Biochemist: The target is UPF0367 protein SynRCC307_0258, from Synechococcales: MFVVELSLKLSPMPISVQRKSLEAAQGLYGEIRQAMESGHPQLMDLRCEKSEEKQICLRSSEIVSVQLYEKSAMGAGSKRPGFSTGG

The starting nanobody, numbered sequentially, is: QVQLVETGGGLVQPGGSLRLSCAASGYTFEYASMGWARQVPGKGLEWVSRINNDGKTFYQDSVKGRFTISRDNAKSTVYLQMNSLKPEDTAVYYCAKKSYDDGSTYDLWGQGTQVTVSS

Here is the predicted structure of the unmutated complex.
């Protein structure tokens, strides 16, 4: 899973949506970057591929930054802490 | 505003070749996956080929080996080289851009260019 995360001018909490492929995450990143540069569209509707019920509407002029990063899907070759550590 | 303009269609004989071009503007071309779809008269649209923003290519089985999609990010242009054309390739060919904000769908289209394969 890949995360596209935005910070907004008046919110201390970032917002994010996820995409299953790097291609889709890069595409969304590019669209957000262009909206920040041009101011259009003024309103953006974002959906999340992991949480289909999640809907975000935001003003493109309120976006301060956009980040793209891979969310680790699982810890393949997981660490082996002692069983009693639980974690 | 996004604009996609297809060119290069025409009348060709079976076995002939055509090269379609799609000039794109109004967005950051290199971030978007692009594709070609075609409308055969009396049928719905069918996808033909796609090229991802990372350059990976995909083809419908019926055109694999005959058609080649490519892109030139410096010219904001996607191409479809069509070789060994058959009468069943006759269609209006549309260039399409993938949009990512509300799902990942090909929902922005050009005007189309007619390809006719006939003797």
């Amino acid at each position: 899973m890949f995360v596209v995360e935005l910070s907004l001018k008046l919110s201390p909490m970032p917002i994010s949506v996820q995409r299953k492929s790097l291609e889709a995450a890069q595409g969304l990143y590019g669209e957000i970057r262009q909206a920040m540069e041009s101011g259009h569209p003024q309103l953006m509707d974002l959906r999340c591929e992991k949480s289909e019920e999640k809907q975000i509407c935001l003003r493109s002029s309120e976006i301060v930054s956009v980040q793209l990063y891979e969310k680790s899907a699982m810890g393949a070759g997981s660490k082996r802490p002692g069983f009693s550590t639980g974690g | 505003q996004v604009q996609l303009v297809e060119t290069g269609g025409g009348l060709v004989q079976p076995g002939g070749s055509l090269r379609l071009s799609c000039a794109a503007s109004g967005y950051t071309f290199e971030y978007a996956s692009m594709g070609w779809a075609r409308q055969v008269p009396g049928k719905g649209l069918e996808w033909v080929s796609r090229i991802n923003n990372d350059g990976k290519t995909f083809y419908q089985d019926s055109v694999k080996g005959r058609f080649t999609i490519s892109r030139d990010n410096a010219k904001s242009t996607v191409y479809l080289q069509m070789n060994s054309l058959k009468p069943e390739d006759t269609a209006v060919y549309y260039c399409a851009k993938k949009s990512y904000d509300d799902g990942s769908t090909y929902d922005l289209w050009g005007q189309g260019t007619q390809v006719t394969v006939s003797s």

Structural biologist: All the structures and outcomes here are computed predictions, untested by experiment.

Biochemist: Classify the Y31S+Y100F variant as affinity-enhancing, affinity-reducing or neutral.

Structural biologist: Affinity-reducing, by prediction. In the starting binder, CDR1's Tyr31 rests against target Tyr29 and Gly30. CDR3's Tyr100 lies along the same helix and hydrogen-bonds to target Glu23. The variant removes one ring and the other's hydroxyl, but has no reliable pose to show which matters.

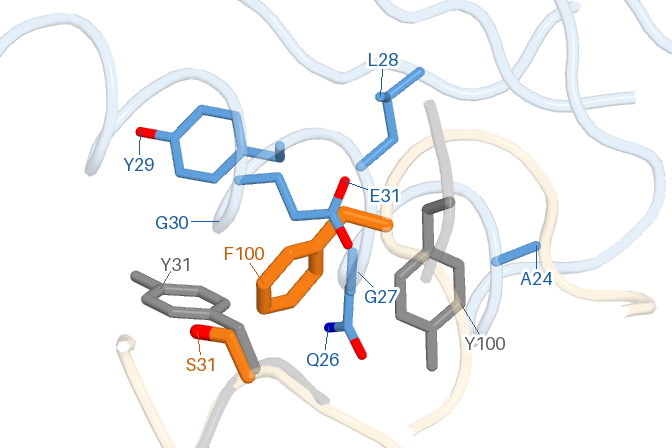
Y31S+Y100F overlaid on the earlier pose near target Gly27, Tyr29 and Gly30, with old side chains gray, new ones orange and target residues blue. Only one of the repeated predictions is pictured each time, with dashes for its possible hydrogen bonds; some don't hold up in repeat predictions, and the text doesn't count them.

Biochemist: What happens to binding with D101R?

Structural biologist: It's predicted to be roughly unchanged, so aspartate stays. In CDR3, Asp101 sits near the like-charged target Glu31. Arginine forms a salt bridge there and touches target Leu28, Met44 and Leu46. However, Glu31 loses its bonds to binder Lys97 and residue 101's backbone while picking up one to binder Ser99, so gains and losses may cancel.

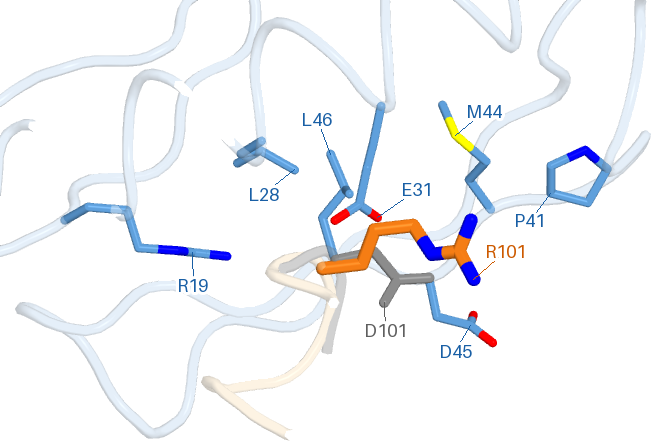
D101R with target Leu28, Glu31, Met44 and Leu46.

Biochemist: True or false: K97Y+D101Y makes it a weaker binder.

Structural biologist: True, it's predicted to be weaker. Tyrosine cannot replace the salt bridge from CDR3's Lys97 to target Glu31. That is a plausible cause, but the mutations come together and the new pose is uncertain.

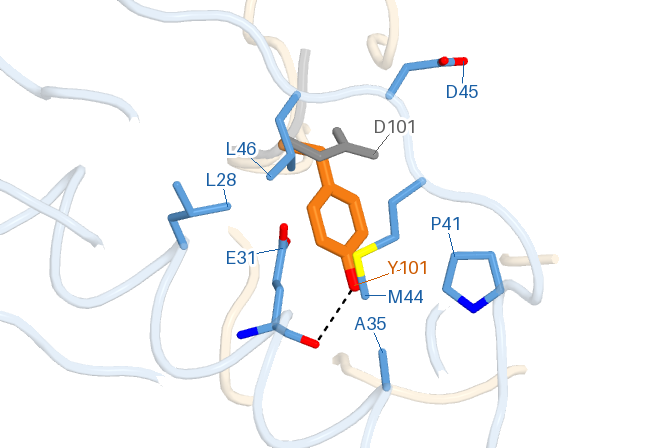
D101Y with target Leu28, Glu31 and Met44.

Biochemist: Before I put N52F on the order sheet, does it hurt binding?

Structural biologist: Yes, predicted binding suffers. CDR2's Asn52 sits against target Glu23. A large nonpolar ring may suit that charged neighbor poorly, though no dependable pose emerges.

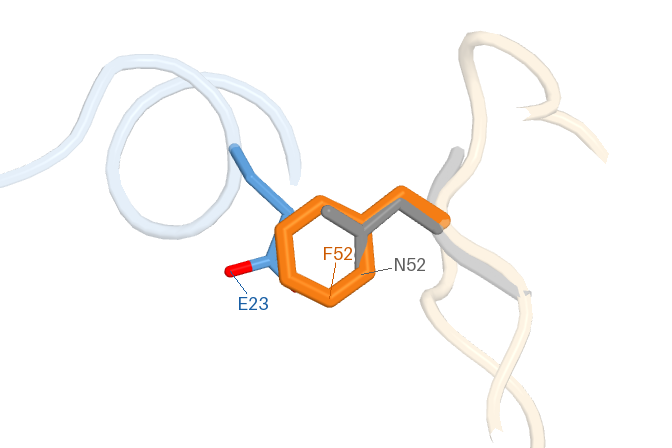
N52F overlaid on the earlier pose beside target Glu23.

Biochemist: How would you classify G103D?

Structural biologist: As affinity-reducing in the model. CDR3's Gly103 only grazes target Arg19 and Arg47, and the variant cannot be placed confidently. The contacts don't explain it, though the loop may need glycine's flexibility.

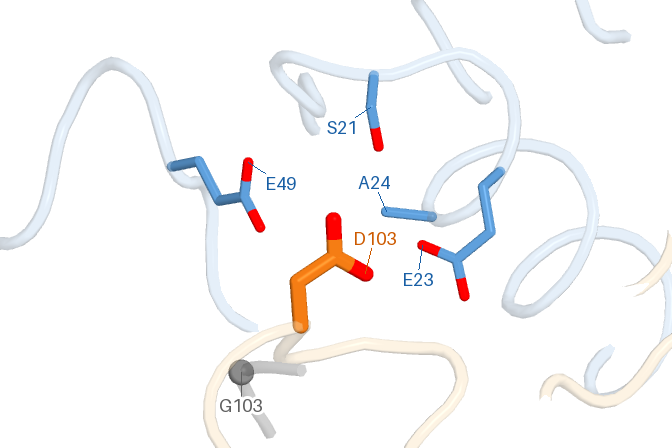
G103D overlaid on the earlier pose near target Ala24 and Glu49.

Biochemist: What happens if we go with D102L?

Structural biologist: Predicted binding improves, making this the best design so far. CDR3's Asp102 forms a salt bridge with target Arg47, whereas leucine lies against both Arg47 and Asp45. An exposed salt bridge competes with water, so nonpolar packing may be worth more here.

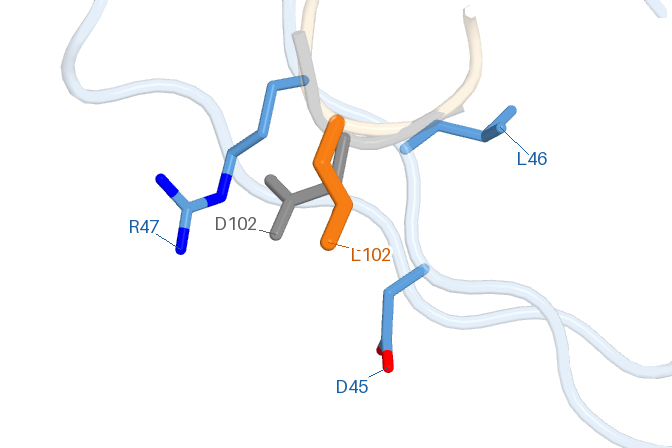
D102L with target Asp45, Leu46 and Arg47.

Biochemist: True or false: adding T28L+N52H weakens binding.

Structural biologist: False, it's predicted to strengthen, and both mutations carry forward. In CDR1, Thr28's backbone hydrogen bond to target Gln34 gives way to leucine packing against target Arg33 and Gln34, whose long side chains offer nonpolar surface. Binder Tyr31 gains a hydrogen bond to target Arg33, while His52 keeps asparagine's contact with target Glu23. Neither mutation can take sole credit.

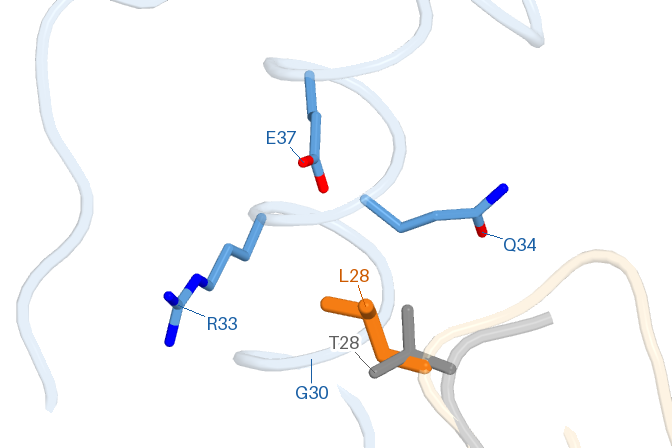
T28L with target Arg33 and Gln34.

Biochemist: Before I order L28F+G103N, does it hurt?

Structural biologist: Yes, modelled binding falls below the best design so far. Phenylalanine touches target Arg33 and Gln34 as leucine does, while Asn103 loses glycine's faint contact with target Arg19. Replacing glycine may again be costly, but this pair doesn't isolate it.

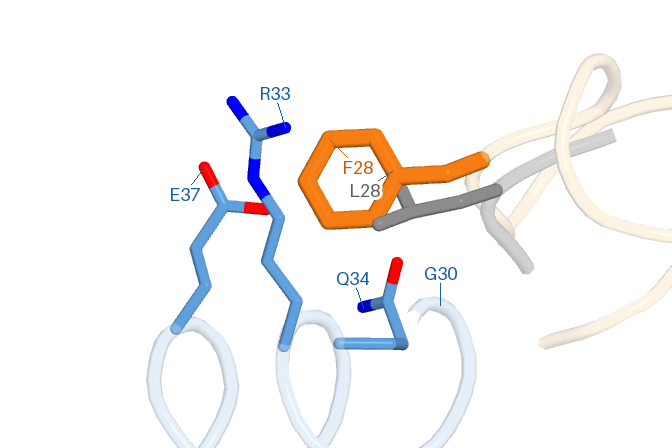
L28F with target Arg33 and Gln34.

Biochemist: Is N53Y enhancing, reducing or neutral?

Structural biologist: Strongly affinity-reducing, by prediction. CDR2's Asn53 nestles against target Glu23 and hydrogen-bonds to its backbone. Tyrosine gives no trustworthy pose and is probably too large to reproduce that fit.

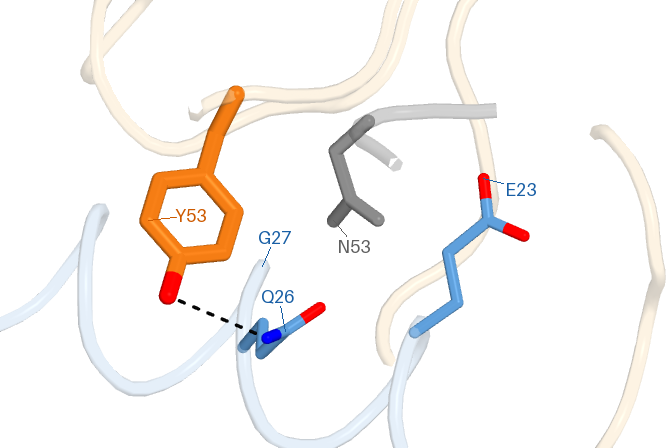
N53Y with target Glu23, Gln26 and Gly27.

Biochemist: What happens with Y31F+N53Y?

Structural biologist: Predicted binding gets much weaker, again without a reliable pose. The binder gives up Asn53 and the Tyr31 hydroxyl that reaches target Arg33. N53Y alone causes a large drop, so this says little about Y31F.

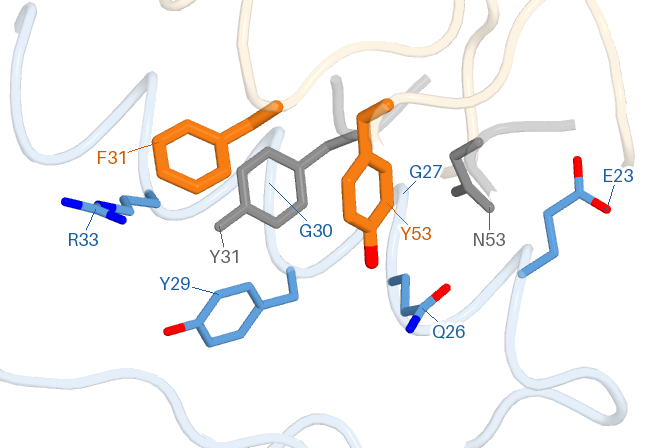
Y31F+N53Y with target Glu23, Tyr29, Gly30 and Arg33.

Biochemist: True or false: Y27Q makes it a weaker binder.

Structural biologist: True, according to the model. CDR1's Tyr27 only brushes target Gln34, and glutamine makes a hydrogen bond there. But binder Lys97 loses its salt bridge to target Glu31, which may outweigh the gain.

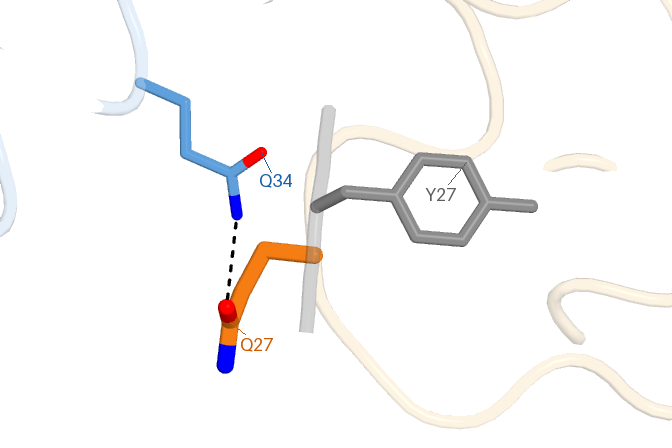
Y27Q beside target Gln34.

Biochemist: Before N53S goes on the order sheet, does it hurt binding?

Structural biologist: Yes, binding is expected to suffer. Serine hardly reaches target Glu23 and Gln26, and asparagine's bond to the Glu23 backbone is gone. Being polar seems insufficient without the right length.

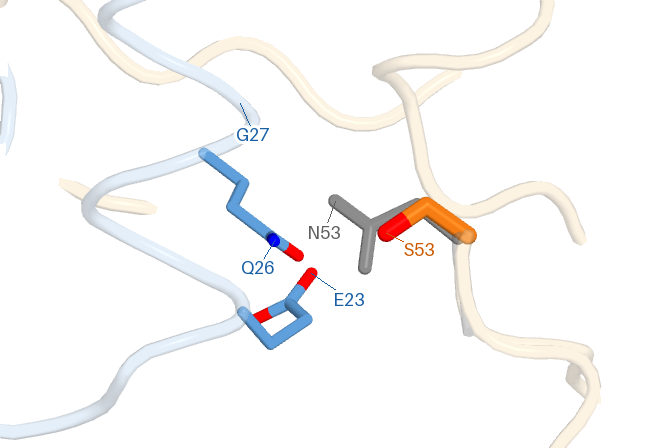
N53S with target Glu23, Gln26 and Gly27.

Biochemist: Classify S104W for me.

Structural biologist: Strongly affinity-reducing in the prediction. CDR3's Ser104 skims target Ala24 and Glu49, and tryptophan finds no lasting contact. Binder Asp101 loses its backbone bonds to target Arg19 and Arg47, and binder Leu102 comes off Arg47, suggesting that the bulk displaces the loop.

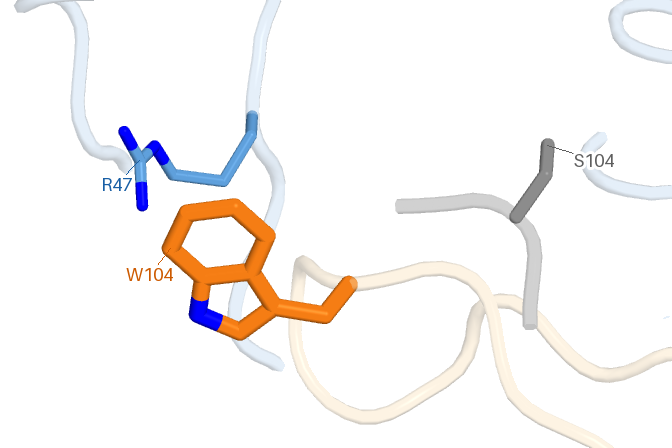
S104W near target Arg47, with the old binder overlaid on the new pose.

Biochemist: What does G26L do to binding?

Structural biologist: It's predicted to get weaker. CDR1's Gly26 bonds through its backbone to target Gln34, while leucine holds no stable contact. The loop seems to rearrange: binder Tyr27 and Tyr31 gain packing, but binder Leu28 leaves Gln34 and Tyr31 loses its bond to target Arg33. Binder Asp101 also loses its backbone bond to target Glu31.

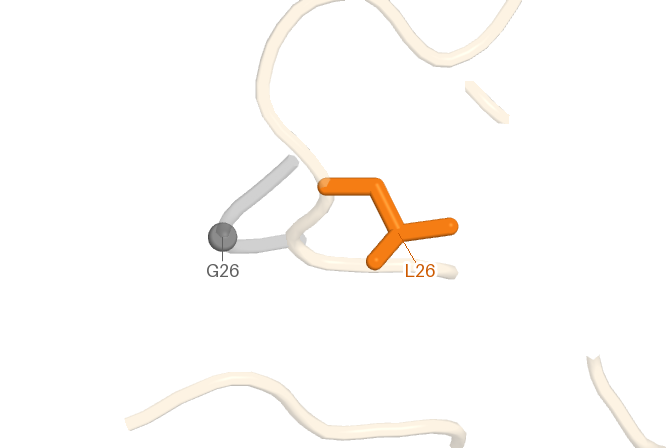
G26L, with the old binder overlaid on the new pose and no target residue close enough to draw.

Biochemist: True or false: G26S+S33G weakens binding.

Structural biologist: True, and the predicted loss is large. Ser26 still offers target Gln34 a hydrogen bond, but removing CDR1's Ser33 hydroxyl removes a bond to target Glu23. Binder Lys98 stops packing against Glu23, and binder Asp101 loses its backbone bond to target Arg19. Either mutation could contribute, since neither is isolated.

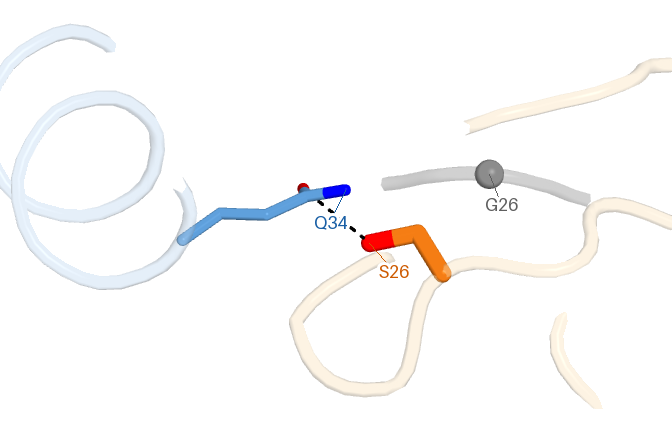
G26S beside target Gln34.

Biochemist: Before I order N53K, does it hurt?

Structural biologist: Yes, predicted binding suffers badly, and the pose is unresolved. Lysine might seem a natural partner for target Glu23, but binder Asn53 bonds to that residue's backbone. Together with tyrosine and serine, this suggests that the site needs asparagine's particular geometry.

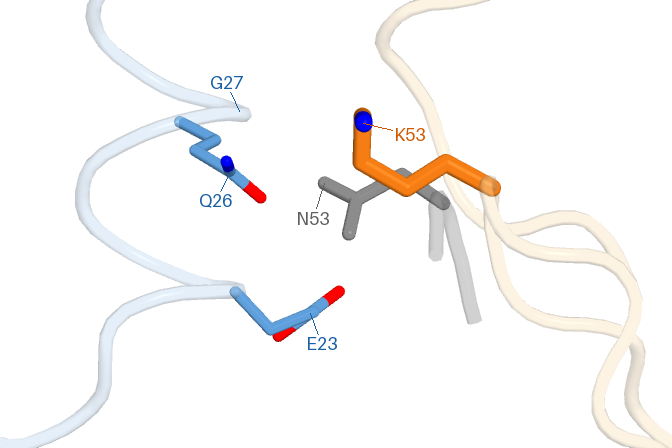
N53K with target Glu23, Gln26 and Gly27.

Biochemist: Is D101A enhancing, reducing or neutral?

Structural biologist: Affinity-enhancing, by prediction, and it becomes the best design so far. Alanine keeps the backbone bonds to target Arg19, Glu31 and Arg47 while removing the negative charge beside Glu31. It probably relieves repulsion without disturbing the surrounding bonds as arginine does.

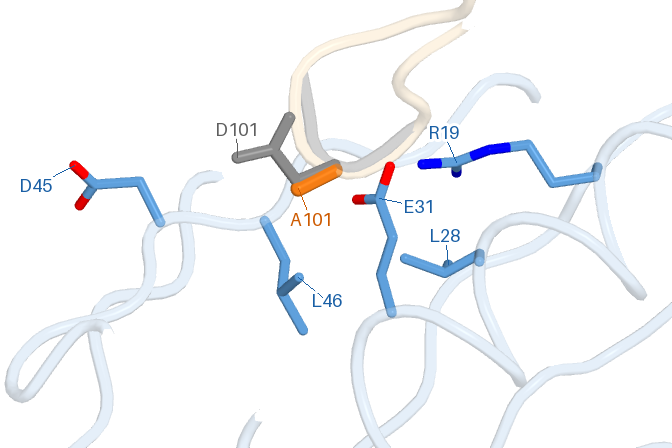
D101A with target Arg19, Leu28 and Glu31.

Biochemist: What happens if we go with K97H?

Structural biologist: Predicted binding gets much weaker. Binder Lys97 forms a salt bridge with target Glu31, whereas histidine makes no lasting contact, and binder Tyr100 also stops packing against Glu31. Shorter and mostly uncharged at neutral pH, histidine probably lacks both the reach and the charge this position needs.

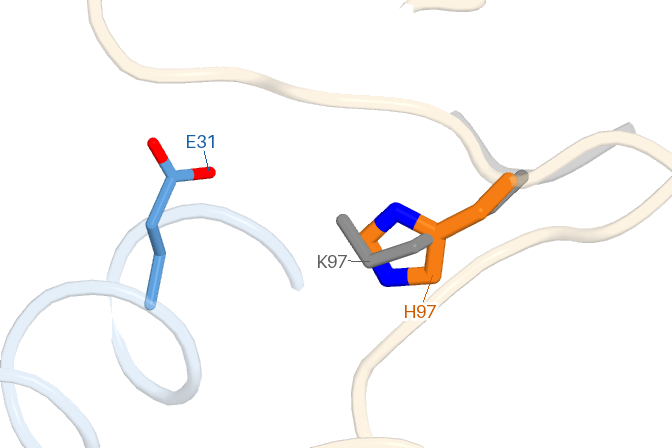
K97H near target Glu31.

Biochemist: True or false: Y31F on its own makes it a weaker binder.

Structural biologist: False; predicted binding barely shifts, so tyrosine stays. Phenylalanine loses the hydrogen bond to target Arg33 but still covers target Tyr29 and Gly30, suggesting that the ring matters more than its hydroxyl.

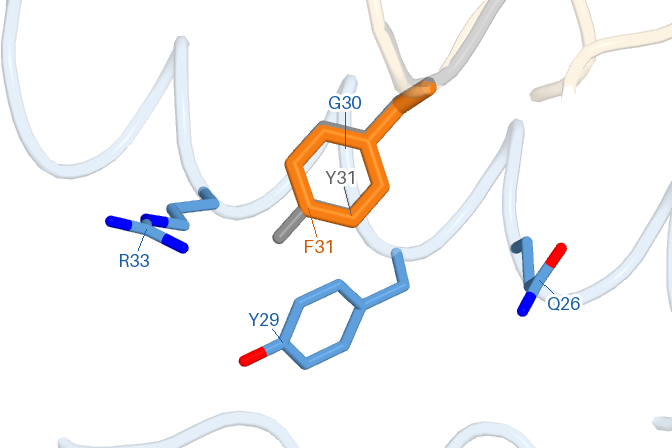
Y31F with target Tyr29, Gly30 and Arg33.

Biochemist: Which design is best overall?

Structural biologist: The one carrying T28L+N52H+D101A+D102L. It is predicted to bind far better than the starting nanobody, with moderate confidence in the modelled interface. Its sequence is: QVQLVETGGGLVQPGGSLRLSCAASGYLFEYASMGWARQVPGKGLEWVSRIHNDGKTFYQDSVKGRFTISRDNAKSTVYLQMNSLKPEDTAVYYCAKKSYALGSTYDLWGQGTQVTVSS

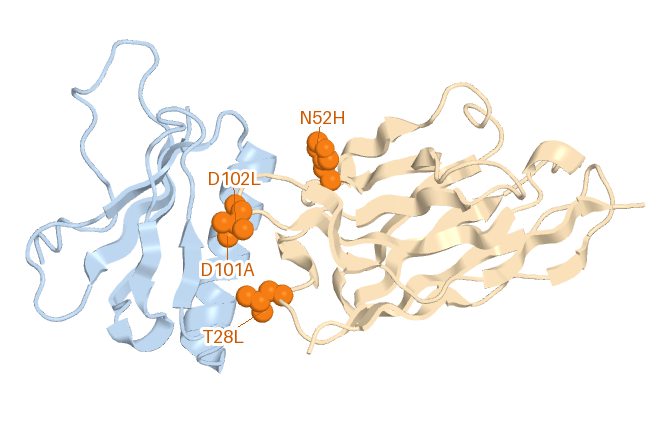
The whole final complex, with the target pale blue, the binder pale orange and the side chains that differ from the start as orange spheres.

Biochemist: So what does this target want from a binder?

Structural biologist: The predictions favor a binder that engages two glutamates on one target helix. Target Glu23 takes hydrogen bonds from binder Ser33, Asn53 and Tyr100 and a salt bridge from Lys98, while target Glu31 pairs with the long, positive side chain of binder Lys97. Aromatic rings at binder positions 31 and 100 cover the helix around its glycines, and the hydroxyl at 31 looks dispensable.

They also favor a small, uncharged residue at binder position 101, where the backbone does the bonding, and leucine at 102 against target Asp45. Leucine at 28 and histidine at 52 are favored as a pair. The changes to avoid in the binder, by prediction, are replacing Asn53 or Lys97, leaving a negative charge beside target Glu31, giving up the glycines at 26 and 103, and putting phenylalanine at 52 or tryptophan at 104.